# Exploring nanobody substitutions against a DUF3718 protein

The target is a DUF3718 domain-containing protein from Gammaproteobacteria.

Target sequence: MRFTACLMAAGLVAGSLTYSPSSHANVEQLVASMCDYVAADDKNRLRKKLKDARIKLRSVYDGVSCNGNSLLRTAMLADAQDVGVFLVKQLPRKSLSSAEADGQTVLQWAEAQGLANSAIAAEISSRAN

Starting nanobody, numbered sequentially: EVQVVESGGGLVQPGGSLRLSCAASGFTLSSIRWKLGWYRQAPGNQHERVAIIIRLDIAFYPDSVKGRFTISRDNAKNTGYLQMNSLKSEDTAVYYCAAIRSRNPSIEYWGQGTQVTVSS

Here is the predicted structure of the unmutated complex.
Amino acid sequence: MRFTACLMAAGLVAGSLTYSPSSHANVEQLVASMCDYVAADDKNRLRKKLKDARIKLRSVYDGVSCNGNSLLRTAMLADAQDVGVFLVKQLPRKSLSSAEADGQTVLQWAEAQGLANSAIAAEISSRAN
Amino acid sequence: EVQVVESGGGLVQPGGSLRLSCAASGFTLSSIRWKLGWYRQAPGNQHERVAIIIRLDIAFYPDSVKGRFTISRDNAKNTGYLQMNSLKSEDTAVYYCAAIRSRNPSIEYWGQGTQVTVSS
Repeated sequence: MRFTACLMAAGLVAGSLTYSPSSHANVEQLVASMCDYVAADDKNRLRKKLKDARIKLRSVYDGVSCNGNSLLRTAMLADAQDVGVFLVKQLPRKSLSSAEADGQTVLQWAEAQGLANSAIAAEISSRAN
Repeated sequence: EVQVVESGGGLVQPGGSLRLSCAASGFTLSSIRWKLGWYRQAPGNQHERVAIIIRLDIAFYPDSVKGRFTISRDNAKNTGYLQMNSLKSEDTAVYYCAAIRSRNPSIEYWGQGTQVTVSS
């Protein structure tokens, strides 16, 4: 009782529907796992993690940040061709062509980083047009 | 021939620190196509990745070691490192470095491992 009161008081404005210590910890762990699997080019574990959580990539992509980078940018920084192509195939064309948090699309950002010639960039270009 | 060799393992008391080294040969650690990871395996468990470093020296850690472990590399020495601080008994394991080249499927080159034991 005394521990639970301390734990709950801080975050309860956010709706009790989805928020609980267990649910919040699961979301943080999910994000950390996604970033880790993308950095390691581990498509199979990424796919399994999304399946086990019953989450579609498109529903969470905009909310995932890996040290300030989107999942696609993280894949390009890691040269993670297998997982990167998987990510592109799972995302709608709108997500692939929209500006991300810094105002750049993934392709604009990739060109600025010298990554425009990657297989991931080619897959994005193919899917977006 | 791509090779990585670990060193720096040993016995340390809880709360102590240890730095592992990973000497790489046959490839350049700074190359965009290579990632360096540290893994550990305790008896009866599967390998757990405890750190990975990618381009721009961006690093990733699981929650079990985040804030205590730091992966780094020295491109001039073609050597990676794992700084382990605030060690706990549950950190006891054989630690491996691995060089990872993204392919389809990915190719991983593993060292022989170095034992880290955290015990009073």

All structures and binding outcomes here come from computer modelling rather than measurement.

## R55I

Q: Does R55I compromise predicted binding relative to the starting design?

A: Yes, it is predicted to weaken binding. Arg55, in the binder's CDR2 loop, lies against target Leu77 and Leu115 and hydrogen-bonds to the backbone of target Gln113. Isoleucine is hydrophobic enough to suit the leucines, but it is shorter and its side chain cannot donate a hydrogen bond. Lost reach and polarity may explain the result, although the variant cannot be placed reliably on the target. The starting design remains the incumbent, the best design so far.

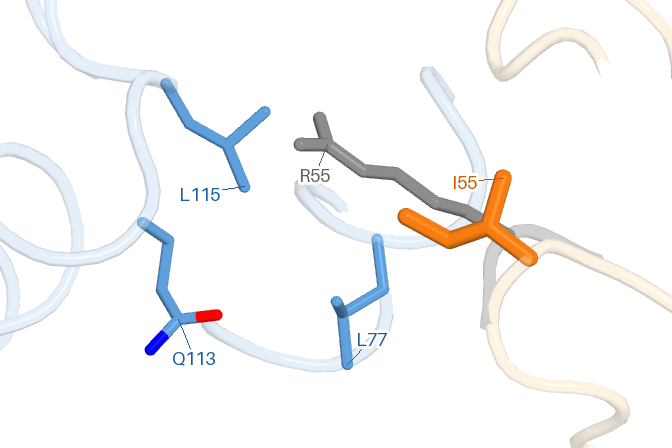
R55I beside target Leu77, Gln113 and Leu115, with the old side chain in gray, the new one in orange and target residues in blue. In every panel, a dashed line is a polar contact in that particular model; the discussion ignores those that don't recur across predictions.

## F60G/R103N

Q: In your view, does F60G/R103N make the binder stick better in the model?

A: No, it makes predicted binding far worse, and no dependable bound structure emerges. In the incumbent, Phe60 of CDR2 nestles against target Cys35, Ala39, Cys66 and Thr74, while Arg103 of CDR3 only grazes target Asp41 and Asp82. Removing an aromatic ring from a largely nonpolar patch looks like the greater loss. However, a positive charge near the aspartates disappears too, so neither substitution can be blamed alone. Both are dropped.

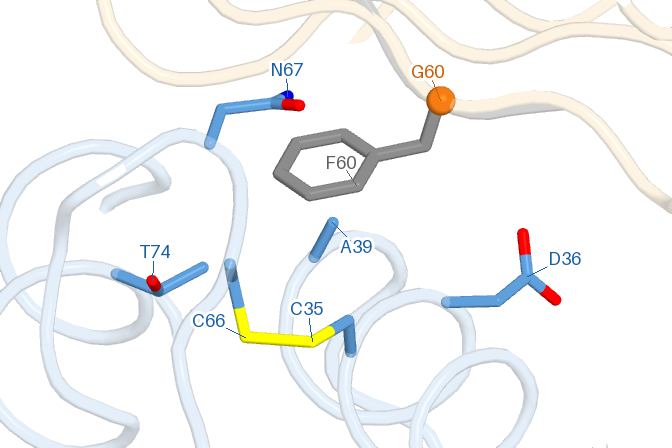
F60G laid onto the earlier design's pose, with target Cys35, Asp36, Ala39, Cys66, Asn67 and Thr74.

## I32R

Q: How would binding shift if the binder took on I32R?

A: It would probably not shift, according to the prediction. Ile32 of CDR1 brushes target Asp79 and Leu115, and arginine makes similarly faint contact with target Gly114 and Leu115. The new charge finds no salt bridge, and binder Lys35 stops resting against target Ala39. Position 32 seems peripheral enough to accept a very different side chain, but with no gain the incumbent stays.

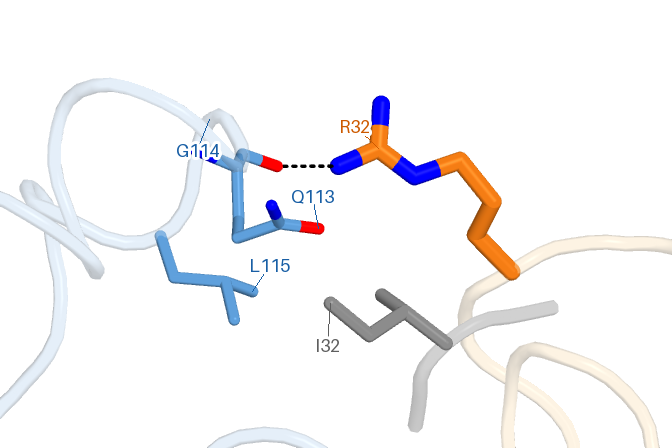
I32R near target Gln113, Gly114 and Leu115.

## K35T/A59Y

Q: Would one anticipate that K35T/A59Y binds less well than the incumbent?

A: Yes, much weaker binding is predicted. Lys35 of CDR1 lies across target Ala39, Ala40 and Ala78 and hydrogen-bonds to the backbone of Ala78. Ala59 of CDR2 uses its own backbone to bond with target Asn67.

Threonine may be too short to replace the lysine, and tyrosine may crowd the backbone contact. The variant's position on the target is uncertain, and this pair alone cannot separate the two possibilities. Neither substitution is kept.

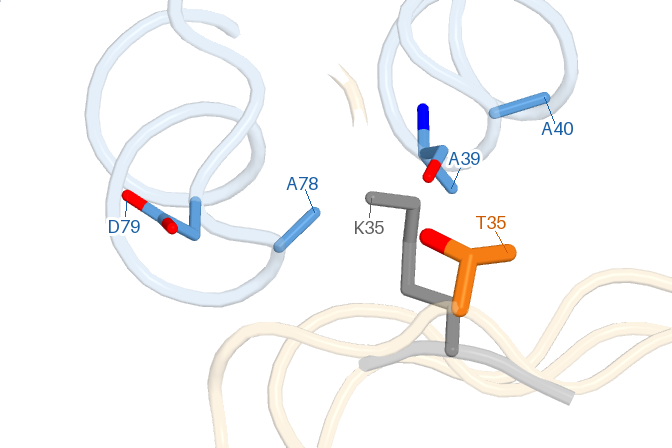
K35T superimposed on the earlier design's pose, with target Ala39, Ala40, Ala78 and Asp79.

## I32D/K35V

Q: Can the I32D/K35V variant out-bind the incumbent?

A: No, it is predicted to fall far short. The model settles on no trustworthy arrangement, so any explanation rests on the old contacts. Valine lacks the long chain and amino group with which binder Lys35 reaches the backbone of target Ala78. Aspartate at binder position 32 could also bring a negative charge close to target Asp79. Either or both could be responsible, and the incumbent is unchanged.

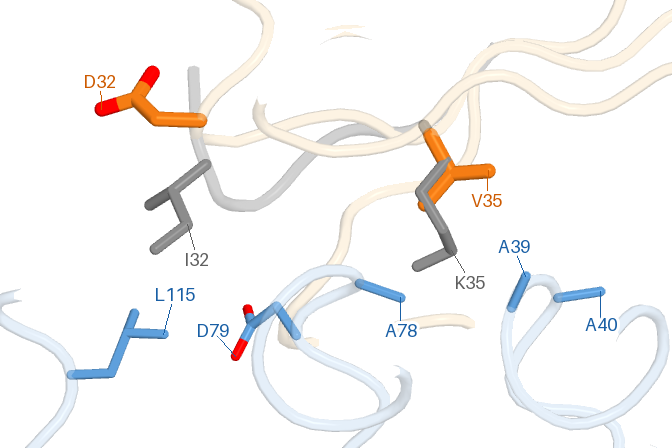
I32D/K35V laid onto the earlier design's pose, with target Ala39, Ala40, Ala78, Asp79 and Leu115.

## N104G

Q: Does N104G compromise binding relative to the incumbent?

A: No, it is a predicted improvement. Asn104 of CDR3 rests against target Asp82, whereas glycine only skims target Asp41 and Asp82. Reduced contact does not itself explain the gain. Glycine allows backbone shapes that other residues disfavor, so it may let the loop settle more comfortably. N104G is carried forward in the new incumbent.

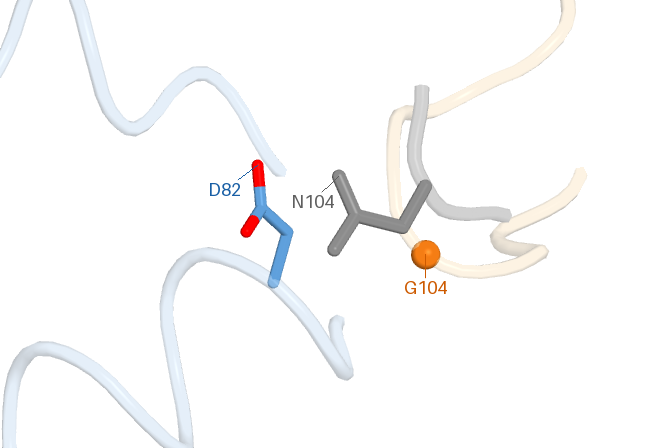
N104G beside target Asp82.

## R33K/I54V

Q: Would you say R33K/I54V helps the binder stick to the target?

A: No, computed binding is much worse, and the bound geometry is unresolved. Arg33 of CDR1 forms a salt bridge with target Asp79 in the starting design, though it makes only light contact in the incumbent. Ile54 of CDR2 sits against target Leu77 and Ala78.

Both substitutions preserve chemical class while shortening the side chain. This suggests that size or shape matters at one or both positions, even when a change looks conservative. The pair is discarded.

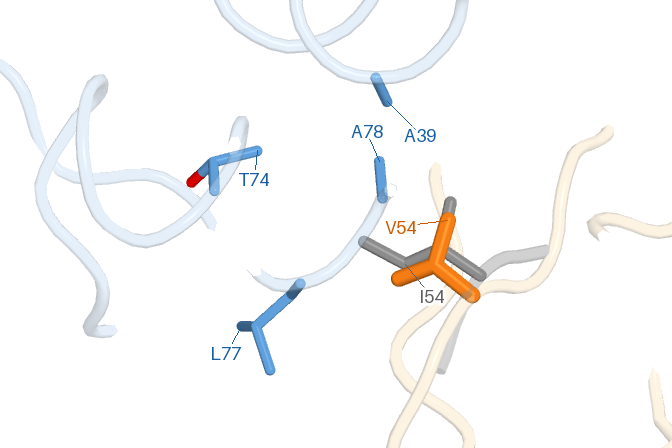
I54V among target Ala39, Thr74, Leu77 and Ala78.

## I58T

Q: How would binding respond if the binder took on I58T?

A: The model indicates that it would likely weaken. Ile58 of CDR2 leans on target Asn67. Threonine keeps the branch next to the backbone but trades some hydrocarbon for a hydroxyl. That might seem a good match for asparagine, yet there is no reliable structure to show a new bond making up for any lost packing. The incumbent keeps Ile58.

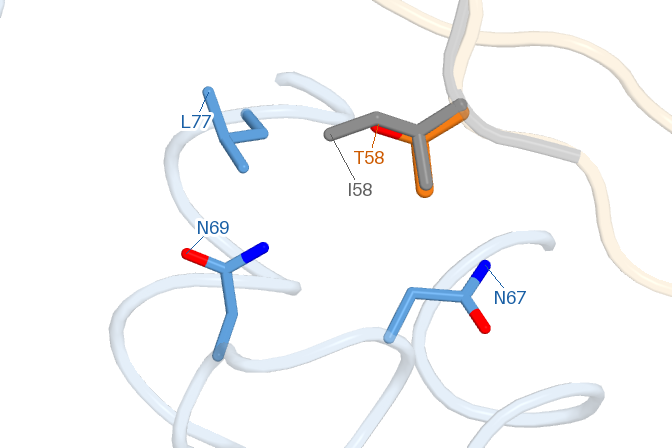
I58T near target Asn67, Asn69 and Leu77.

## I58S/E108L

Q: Would one expect I58S/E108L to bind less well than the incumbent?

A: No, better binding is predicted. Binder Ser58 hydrogen-bonds to target Asn67, where isoleucine simply rests against it. Being smaller than threonine and unbranched, serine may orient its hydroxyl more freely.

Position 108 of CDR3 has no consistent target contact as either glutamate or leucine. The new hydrogen bond is therefore a tempting explanation, but removing a negative charge could also help near this acidic surface, and neither substitution is tested alone. Both join N104G in the incumbent.

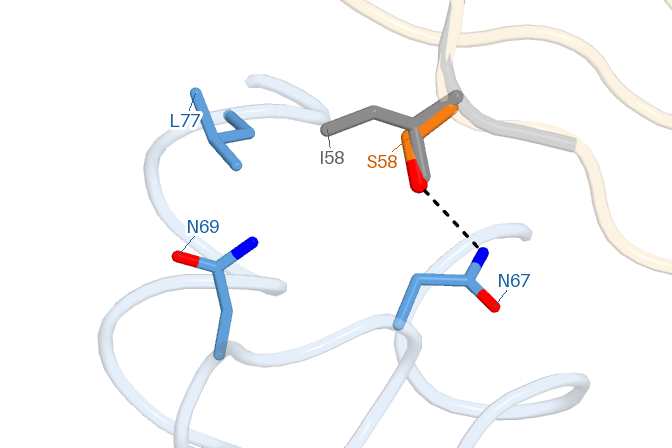
I58S near target Asn67, Asn69 and Leu77.

## K35S

Q: Can K35S bind more tightly than the incumbent?

A: No, its predicted binding falls short by a wide margin. Binder Lys35 lies against target Ala78 and bonds to its backbone, a distance that serine probably cannot span. The new contacts cannot be established, but this variant does isolate position 35. Together with the earlier threonine and valine variants, it suggests that short side chains cannot do the lysine's job. Lys35 stays.

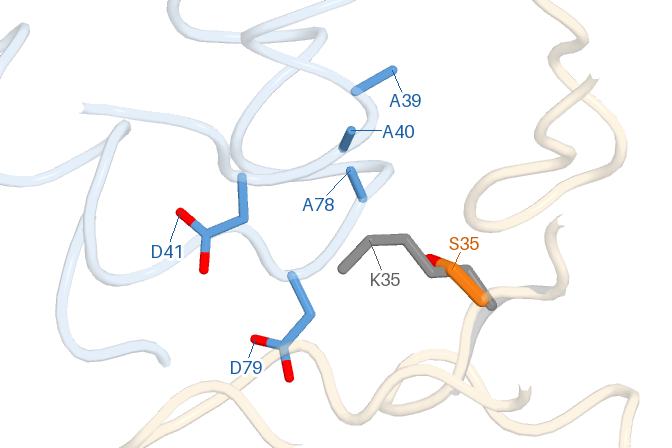
K35S overlaid on the earlier design's pose, with target Ala39, Ala40, Asp41, Ala78 and Asp79.

## A59Y

Q: Does A59Y on its own compromise binding relative to the incumbent?

A: Yes, it severely compromises predicted binding, and the model finds no convincing fit. Binder Ala59 bonds to target Asn67 through its backbone, which tyrosine could in principle also do. The likely problem is a large ring that prevents the same close approach.

A59Y could thus account for the earlier K35T/A59Y loss, leaving the effect of K35T unknown. Ala59 is retained.

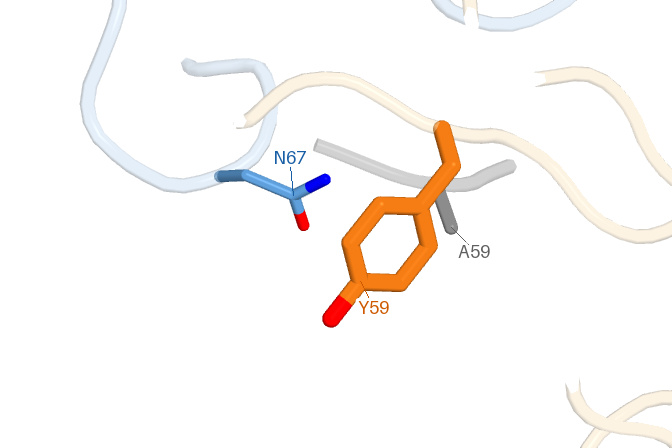
A59Y laid onto the earlier design's pose, beside target Asn67.

## S106I

Q: What is your view of S106I: does it make the binder stick better?

A: No, it makes modelled binding far worse. Ser106 of CDR3 hydrogen-bonds to target Asp41, whereas isoleucine only grazes target Ala40 and Asp41. Binder Arg49 also loses its packing against target Ala40, and binder Ser102 loses its bond to the backbone of target Asp79.

Binder Arg103 gains a salt bridge with target Asp79 and packing against Asp79 and Gln81, but these evidently do not compensate. A bulky hydrophobic group may be poorly suited to the charged surface at Asp41. The incumbent stands.

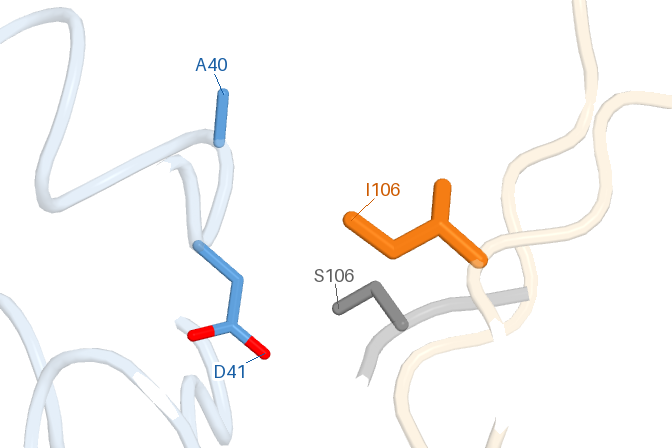
S106I beside target Ala40 and Asp41.

## P105S

Q: Which way, if any, would binding move with P105S?

A: It is predicted to weaken. Pro105 of CDR3 lightly touches target Asp41 and Asp82, while serine makes no lasting contact. Binder Ser102 also loses its packing against target Asp79. Because proline restricts the backbone, it may serve mainly to hold its neighbors in position. Pro105 is kept.

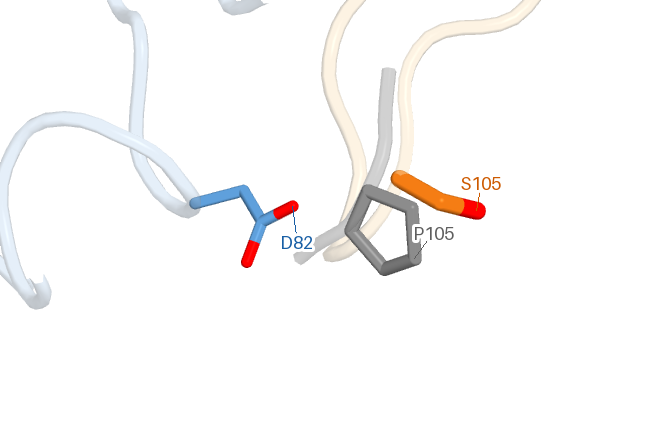
P105S near target Asp82.

## S106F

Q: Would one anticipate weaker binding from S106F than from the incumbent?

A: Yes, far weaker binding is predicted. Phenylalanine removes the hydroxyl that binder Ser106 offers to target Asp41 and puts a large nonpolar ring in its place. The variant's placement is too uncertain to read contacts from, but the outcome echoes that of isoleucine and again suggests that hydrophobic bulk is unwelcome here. The substitution is dropped.

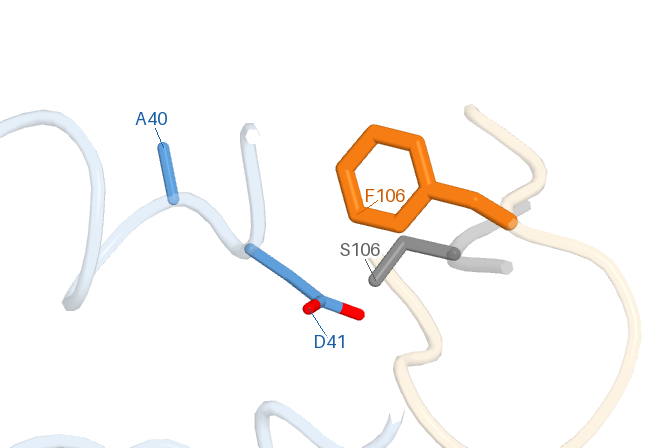
S106F superimposed on the earlier design's pose, with target Ala40 and Asp41.

## S106D

Q: Can the S106D variant out-bind the incumbent?

A: Yes, it is predicted to do so. Binder Asp106 rests against target Asp41 in place of serine's hydrogen bond, bringing two negative charges close together. Binder Ser102 also loses its bond to the backbone of target Asp79.

These contacts do not explain the gain. They do suggest that neither lost hydrogen bond is essential, and a preference for small polar side chains would fit every residue tried at position 106. S106D enters the incumbent.

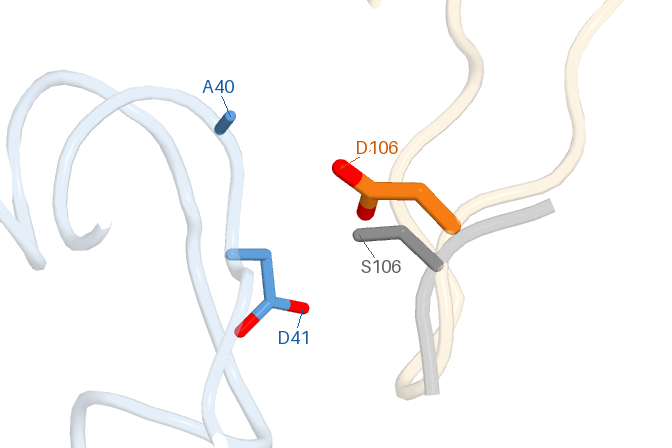
S106D beside target Ala40 and Asp41.

## The resulting design

The best design overall carries I58S/N104G/S106D/E108L. It is predicted to bind far better than the starting nanobody, and its interface is modelled with confidence.

Final sequence: EVQVVESGGGLVQPGGSLRLSCAASGFTLSSIRWKLGWYRQAPGNQHERVAIIIRLDSAFYPDSVKGRFTISRDNAKNTGYLQMNSLKSEDTAVYYCAAIRSRGPDILYWGQGTQVTVSS

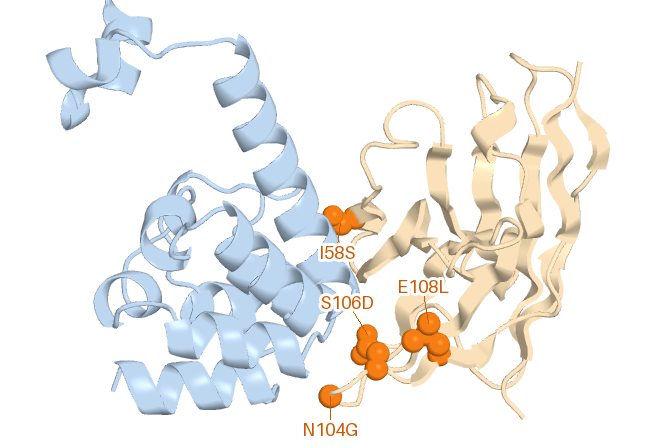
The whole final complex, with the target in pale blue, the binder in pale orange and the side chains that differ from the start as orange spheres.

## What this target wants from a binder

The predictions favor a hydrophobic center supplied by CDR2. Binder Phe60 covers target Cys35, Ala39, Cys66, Asn67 and Thr74, and binder Ile52 meets target Ala39 and Ala40. Binder Ile54, Arg55 and Leu56 gather around target Leu77, with binder Arg55 and Ile32 also meeting target Leu115. Beside target Asn67, the favored design has small residues: Ser58 bonds to it, and Ala59 does so through its backbone.

Long, positively charged side chains complement this center. Binder Lys35 bonds to the backbones of target Ala39 and Ala78, while binder Arg33 and framework Arg49 form salt bridges with target Asp79 and Asp36, respectively. Single substitutions support keeping Lys35 and Arg55. The evidence for Arg33, Ile54 and Phe60 comes from paired substitutions, and that for Arg49, Ile52 and Leu56 from modelled contacts alone.

In CDR3, where Ser102 hydrogen-bonds to target Asp79, the predictions favor glycine at 104, proline at 105 and a small polar residue at 106, with aspartate the best of those tried. Leu108 is supported only in combination with Ser58. The predictions argue against shortening Lys35, thinning the hydrophobic center, or introducing isoleucine at 55, threonine at 58, tyrosine at 59 or hydrophobic bulk at 106.